# Nanobody substitutions against a RidA family protein

The target is a RidA family protein from Actinomycetes.

Target sequence: MTDQILTYATAPHPYTPAVAAGDLVFVSGRLGVKDGKFVDGGAAAEAKQALDNAERELASFGLDLTHLVKATIFLADIEDLQPVNQVYMAAVPEPRPARSCVAVAELPFGGLVEIELIASRTKQG

Starting nanobody, numbered sequentially: DVQLVESGGGSVQAGGSLRLSCAASGKTSSINVVGWFRQAPGKEREGVAAGFTGGDRTYYADSVKGRFTVSLDNAENTVYLQMNSLKPEDTALYYCAAESDAEHAIDPFYGYDYWGQGTQVTVSS

This is the structural model for those sequences.
Amino acid sequence: MTDQILTYATAPHPYTPAVAAGDLVFVSGRLGVKDGKFVDGGAAAEAKQALDNAERELASFGLDLTHLVKATIFLADIEDLQPVNQVYMAAVPEPRPARSCVAVAELPFGGLVEIELIASRTKQG
Amino acid sequence: DVQLVESGGGSVQAGGSLRLSCAASGKTSSINVVGWFRQAPGKEREGVAAGFTGGDRTYYADSVKGRFTVSLDNAENTVYLQMNSLKPEDTALYYCAAESDAEHAIDPFYGYDYWGQGTQVTVSS
């Protein structure tokens, strides 16, 4: 397997959008942003949009959410775990990846949810 | 392309206020993230505030929280920085910056493609 790096063309960033390393694809954490704003609807809506954004990054490697081996969910408020779980379970098919979910002091731009994913290029459903 | 021009800098005594403006021109509809930065003599440029152009949430550096406020006038393609309770430590050349890719904007103070030339703020004790 060859390594691929998905990068931006112009300004330097402290991170890469997604990196393939052997079998694994690491997707930088994503926020629930679309069309220049956080989507309306609270943490559940932001979680859905964050997954959509991350899925587009996976598509650059020919992958989708069926290839996930790990998900990490960062919440601004742990009280949002239940509504975020509902969105997550609707979007991420079984067998689901290993997962961590934690609350943090704050997220970039004042986000309510950030989702980081790891996918395997060889995972089968 | 996008051009950014800052104005409103000047000299003020500690405790005073100033309002900076950043006028954007060109292909401004492609701009989804805006930020304010500052650079004091002999120091590295640092982020002051950042936000998405389509929303009302703004992320502030700890050193300015509660004293500085960003507002947007999308009809005039202008971003404002209201600076209250100014301190000598706020003395710096202030820049506005813009970025087109909100979906990948995870760090509020990196990834900016377009920069103004700056406006000087001097706060005397």

Every structure and outcome here reflects a computed view of the interface rather than a lab measurement.

## N32→L, F52→L, D107→T and Y110→R

For binding to the target, combining N32→L, F52→L, D107→T and Y110→R is predicted to be highly detrimental. In the starting nanobody, N32 in CDR1 rests on target G36, and F52 in CDR2 lies against target V33, G36, F38 and F109. In CDR3, D107 and Y110 both meet target P14, with D107 also reaching target Y15.

The variant cannot be placed reliably, perhaps because both patches are disturbed at once. The starting sequence remains the working design.

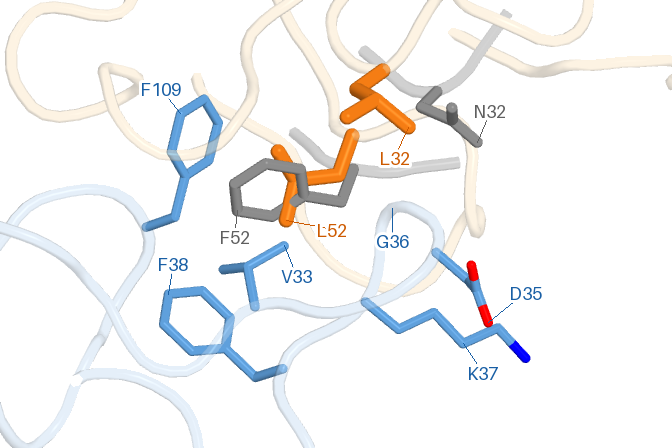
F52→L and N32→L near target V33, G36, F38 and F109, with old side chains gray, new ones orange and target residues blue. The close-ups each come from a single predicted structure, whose polar contacts are dashed; the text counts only contacts that most of the models share.

## F52→N

If F52→N is introduced alone, the predicted verdict for binding is severe impairment. A small polar amide replaces the ring that meets target V33, F38 and F109, and no dependable binding mode emerges. That hydrophobic patch probably needs a broad nonpolar partner, so F52 stays.

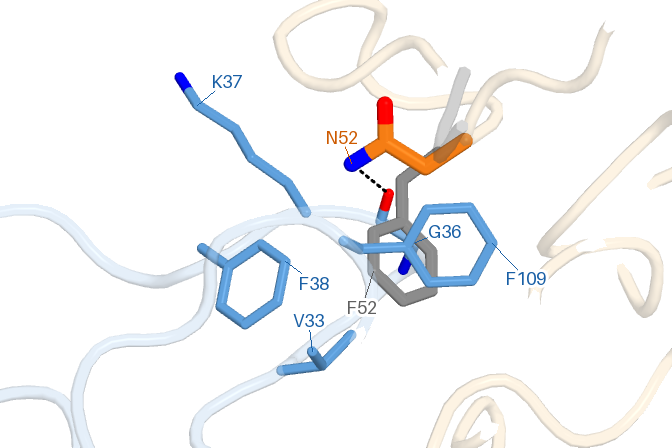
F52→N beside target V33, G36, K37, F38 and F109.

## G54→A, Y59→S, E99→R and I106→L

Checked in silico, G54→A, Y59→S, E99→R and I106→L together look like a binder upgrade. In CDR3, I106 touches target Y15 and hydrogen-bonds to it through the backbone, whereas L106 packs against target Y15, G29, L31 and E114. Leucine branches farther from the backbone, which may let it fit deeper.

In CDR2, A54 trades glycine's backbone hydrogen bond with target G36 for contact with target K37. S59 keeps tyrosine's contact with target F109 and adds a hydrogen bond to its backbone. CDR3 position 99 goes from grazing target H13 to grazing target F109.

Elsewhere, binder A50 gains contact with target F109 and binder D101 bonds to target H13, while binder R57 and H104 lose hydrogen bonds. No single substitution can take the credit, and all four enter the working design.

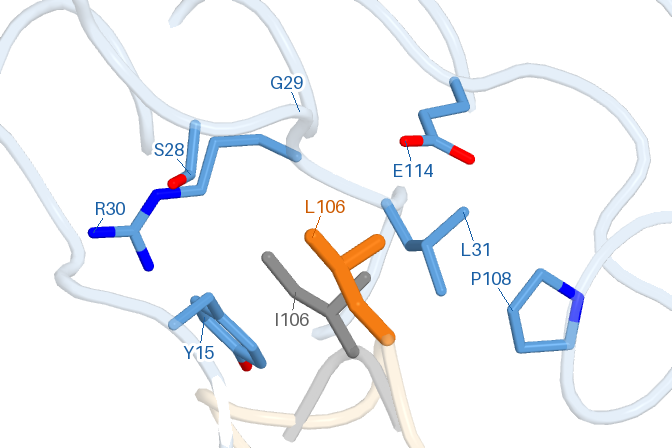
I106→L among target Y15, G29, L31 and E114.

## N32→K and R99→E

Under N32→K and R99→E, predicted affinity for the target goes down. K32 only brushes target G36, where asparagine sits more snugly. The restored E99 hydrogen-bonds to target H13, while binder D101 loses that bond.

Several earlier hydrogen bonds return, but binder A50 and S59 stop packing against target F109. That packing may matter more, though the two substitutions are not separated here. Neither is kept.

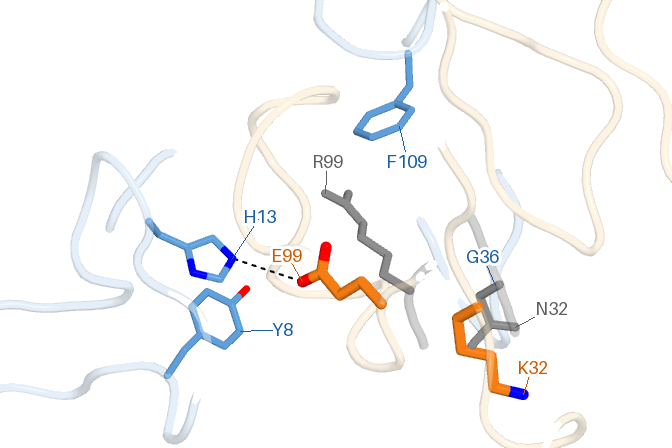
R99→E and N32→K with target Y8, H13, G36 and F109.

## F52→S, T58→V, H104→W and P108→V

When it comes to F52→S, T58→V, H104→W and P108→V, modelled binding gets much worse. Serine removes the F52 ring, while T58 in CDR2 has only slight contact to lose. In CDR3, bulky tryptophan replaces a histidine lying on target Y15 and P17, and valine replaces a proline lying on target P108 and F109.

There is no trustworthy complex to inspect. Given F52→N, losing the ring could be enough by itself, and the variant is dropped.

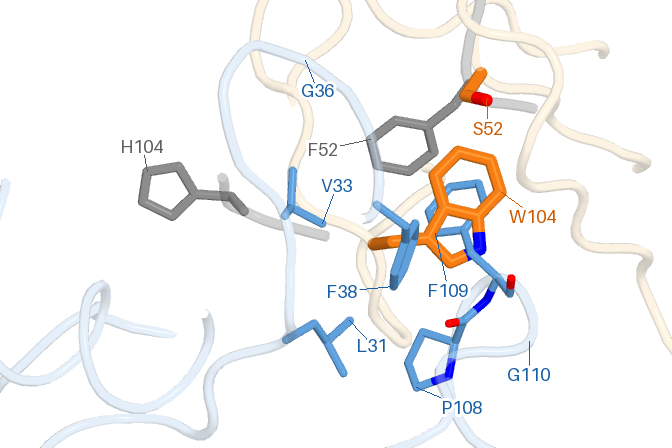
H104→W and F52→S laid onto the earlier design's pose, with target L31, V33, F38 and F109.

## A105→S and P108→G

For target binding, A105→S with P108→G is computed to be strongly detrimental. Both original CDR3 residues sit against target F109, and the binder's proline also meets target P108. Serine brings a hydroxyl to a nonpolar contact, while glycine removes surface and frees the backbone. Either could explain why the variant finds no convincing placement. The working design is unchanged.

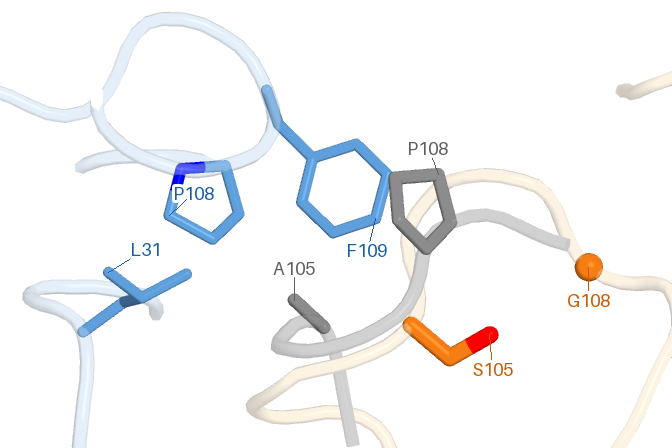
Binder A105→S and P108→G near target L31, P108 and F109.

## V33→I

With V33→I in the binder's CDR1, the expected verdict for binding is improvement. Both side chains contact target F109, and isoleucine's extra carbon plausibly fills the space beside that ring better. Binder W115 also picks up a contact with target A9. I33 joins the working design.

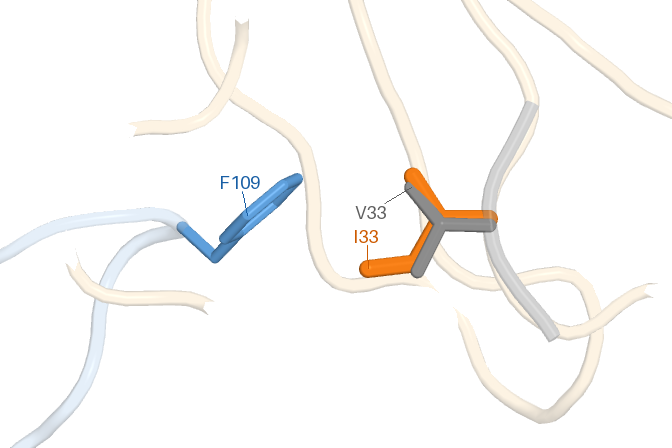
Binder V33→I next to target F109.

## D101→T, L106→A, Y112→Q and D113→L

In silico, the CDR3 set D101→T, L106→A, Y112→Q and D113→L looks like a major downgrade. Beforehand, D101 hydrogen-bonds to target H13, and L106 fills the space among target Y15, G29, L31 and E114. Y112 skims target T10, and D113 has no consistent partner.

Shortening leucine is a reasonable suspect, but the modelled complex is too uncertain to confirm it. None of these is carried forward.

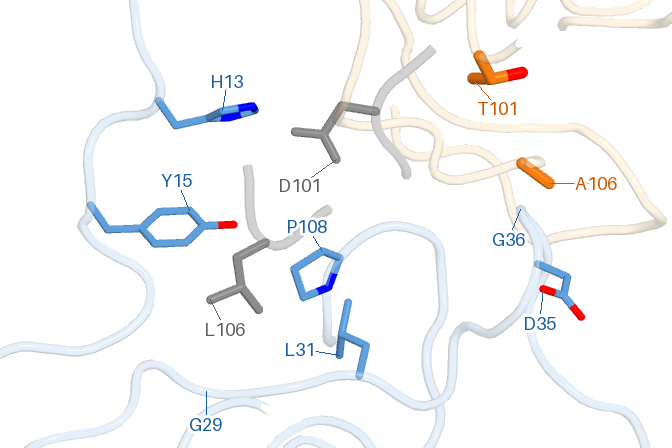
L106→A and D101→T overlaid on the earlier design's pose, with target H13, Y15, G29 and L31.

## T53→V

Under T53→V, computed affinity holds steady. This CDR2 substitution swaps a hydroxyl for a methyl, and neither residue makes lasting contact with the target, which probably explains the indifference. The working design keeps T53.

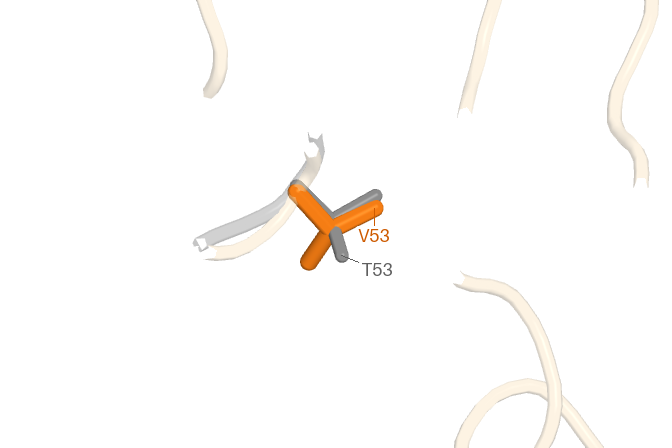
T53→V, with no target residue close enough to draw.

## R57→Y and H104→Y

As for R57→Y with H104→Y, predicted binding gets far worse. R57 in CDR2 lies along target F38 and F109 and forms a salt bridge with target E46. Tyrosine can offer packing but no positive charge. At position 104, it puts a longer side chain where histidine meets target H13, Y15 and P17.

The new contacts cannot be read reliably, so either change may be responsible. Both are discarded.

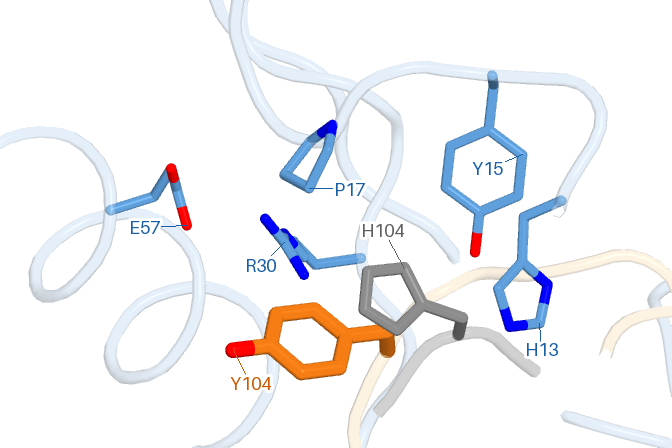
H104→Y placed on the earlier design's pose, near target H13, Y15, P17, R30 and E57.

## F52→I and Y112→L

For binding, F52→I with Y112→L is predicted to be very detrimental, and no credible docking arrangement appears. Y112 only grazes target T10, whereas F52 spans target V33, G36, K37, F38 and F109. The likelier cause is therefore position 52, where hydrophobicity without a flat ring may be insufficient. Both original residues stay.

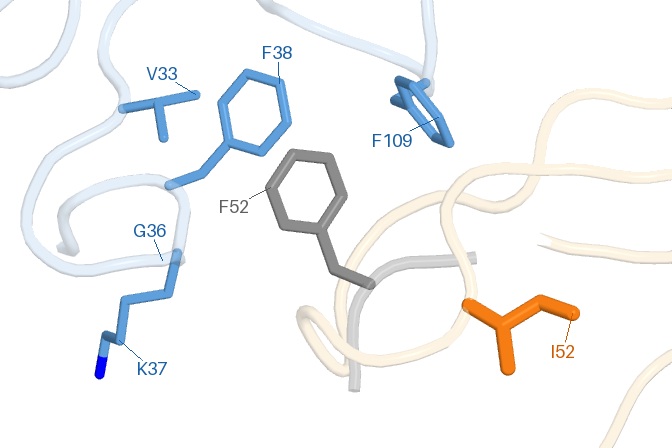
F52→I superimposed on the earlier design's pose, with target V33, G36, K37, F38 and F109.

## N32→K and S100→L

If N32→K and S100→L are introduced, the modelled verdict is improved binding. Their own contacts do not explain it: lysine loosens the contact with target G36, and CDR3 position 100 has no stable target partner before or after.

The gains appear elsewhere in CDR3. Binder E103 adds a salt bridge and a backbone hydrogen bond to target R30, and binder G111 bonds backbone to backbone with target P12. Meanwhile, binder D101, H104 and Y110 lose interactions with target H13. The loop may be settling differently, though neither substitution is tested alone. Both enter the working design.

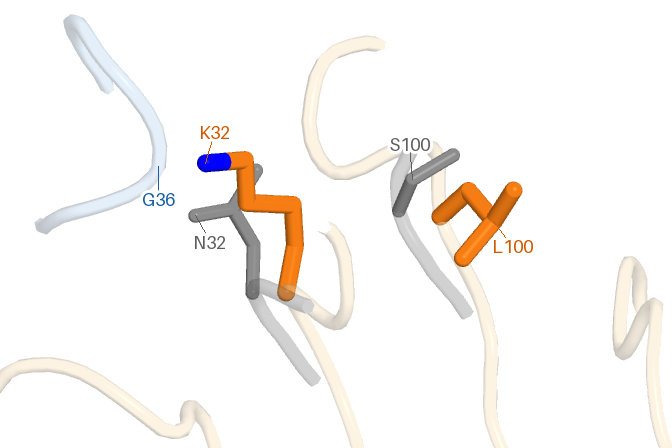
N32→K and S100→L with target G36.

## S59→T

Checked computationally, S59→T looks like a binder downgrade. Threonine still touches target F109 but loses serine's hydrogen bond to that residue's backbone. The added methyl probably turns the hydroxyl away from its partner, showing how even a conservative swap can cost a precise interaction. S59 stays.

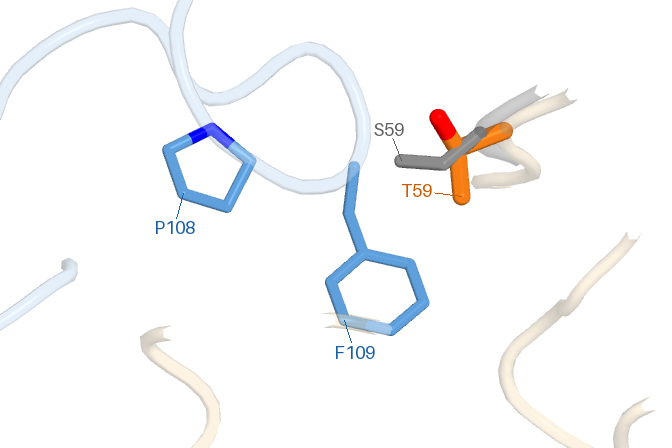
S59→T beside target P108 and F109.

## R57→W, S59→T, Y112→K and D113→L

Under R57→W, S59→T, Y112→K and D113→L, expected affinity drops sharply, leaving the binding geometry unresolved. Tryptophan cannot reproduce arginine's salt bridge with target E46, and S59→T is already unfavorable alone. Binder Y112 and D113 make only glancing contacts around target T10 and A11, so the CDR2 changes seem the likelier cause. The variant is set aside.

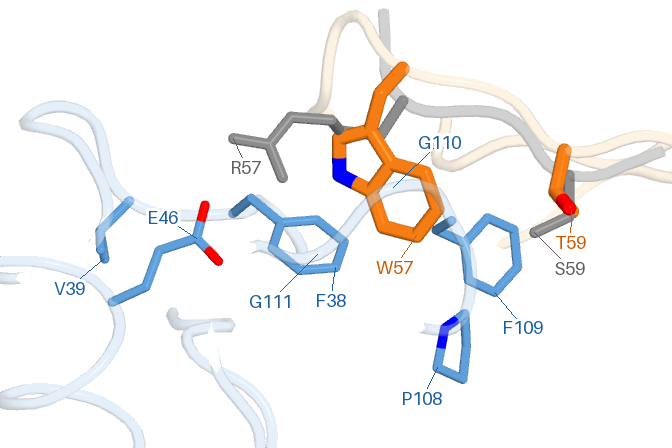
R57→W and S59→T laid over the earlier design's pose, with target F38, E46, F109 and G110.

## S29→D

When it comes to S29→D, predicted binding stays about where it was. Neither residue at this CDR1 position engages the target consistently, so the new negative charge presumably has little to act on. The working design retains S29.

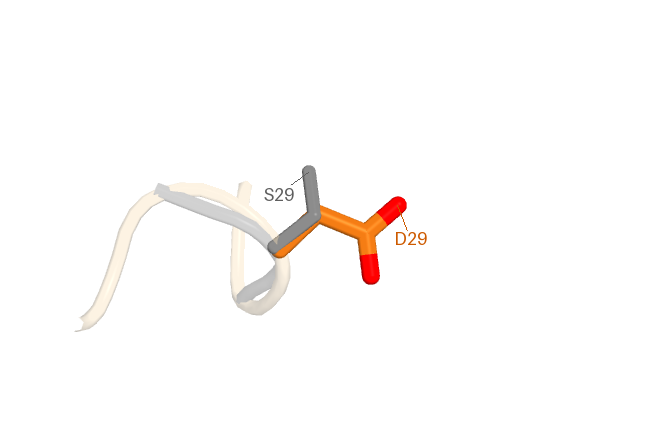
S29→D, with no target residue near enough to show.

## R57→H, S59→W, D101→G and A105→Y

For binding to the target, R57→H, S59→W, D101→G and A105→Y are modelled as severely detrimental. Histidine is shorter than arginine and mostly neutral, making it a poor partner for target E46. Large rings replace the small S59 and A105 beside target F109, which may cause crowding. D101 only brushes target H13, but glycine could loosen CDR3.

Without a reliable complex these remain inferences, and nothing is kept.

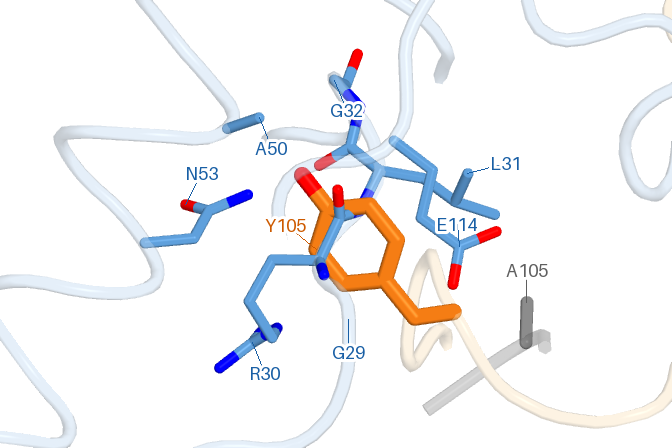
A105→Y mapped onto the earlier design's pose, near target G29, R30, L31 and E114.

## H104→F

If H104→F is introduced, the predicted verdict is essentially no change. Phenylalanine preserves histidine's contacts with target Y8, Y15 and P17, including the backbone hydrogen bond to target Y15. It also reaches target R30 and E57, but a nonpolar ring may gain little from charged neighbors.

This tolerance suggests that R57→Y drives the earlier loss alongside H104→Y, although tyrosine's hydroxyl could also matter. H104 stays.

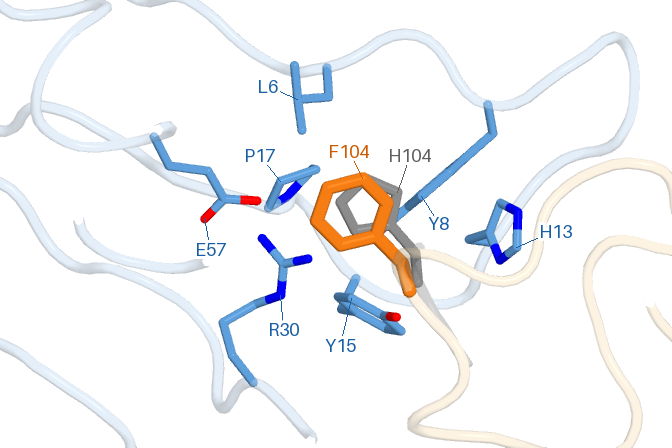
H104→F among target Y8, Y15, P17, R30 and E57.

## The final design and what the target favors

The best design overall carries N32→K, V33→I, G54→A, Y59→S, E99→R, S100→L and I106→L. It is predicted to bind far better than the start, with a confidently modelled interface.

Final sequence: DVQLVESGGGSVQAGGSLRLSCAASGKTSSIKIVGWFRQAPGKEREGVAAGFTAGDRTSYADSVKGRFTVSLDNAENTVYLQMNSLKPEDTALYYCAARLDAEHALDPFYGYDYWGQGTQVTVSS

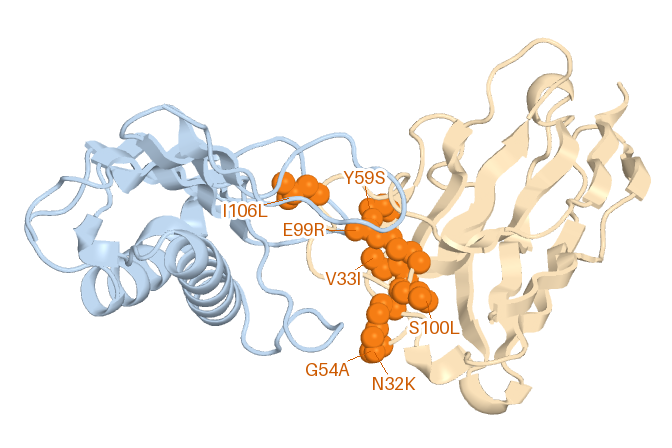
The whole final complex, with the target pale blue, the binder pale orange and side chains that differ from the start as orange spheres.

The predictions favor close nonpolar packing around target F109, supplied by binder I33, A50, F52, A105 and P108. Position 52 appears to need its aromatic ring, and isoleucine beats valine at 33. Nearby, they favor serine at 59 for its hydrogen bond to the target backbone, and probably a long cation at 57 to reach target E46.

Along CDR3, the favored design sets L106 against target Y15 and L31, histidine or phenylalanine at 104 against target Y15 and P17, and acidic E103 against target R30 and R56. The evidence for L106 comes from combined substitutions, and that for E103 from contacts alone.

The predictions argue against replacing the F52 ring or branching the side chain at 59. Less directly, they also argue against removing the charge at 57, shrinking L106, or bringing polarity, bulk or flexibility to binder positions 105 and 108.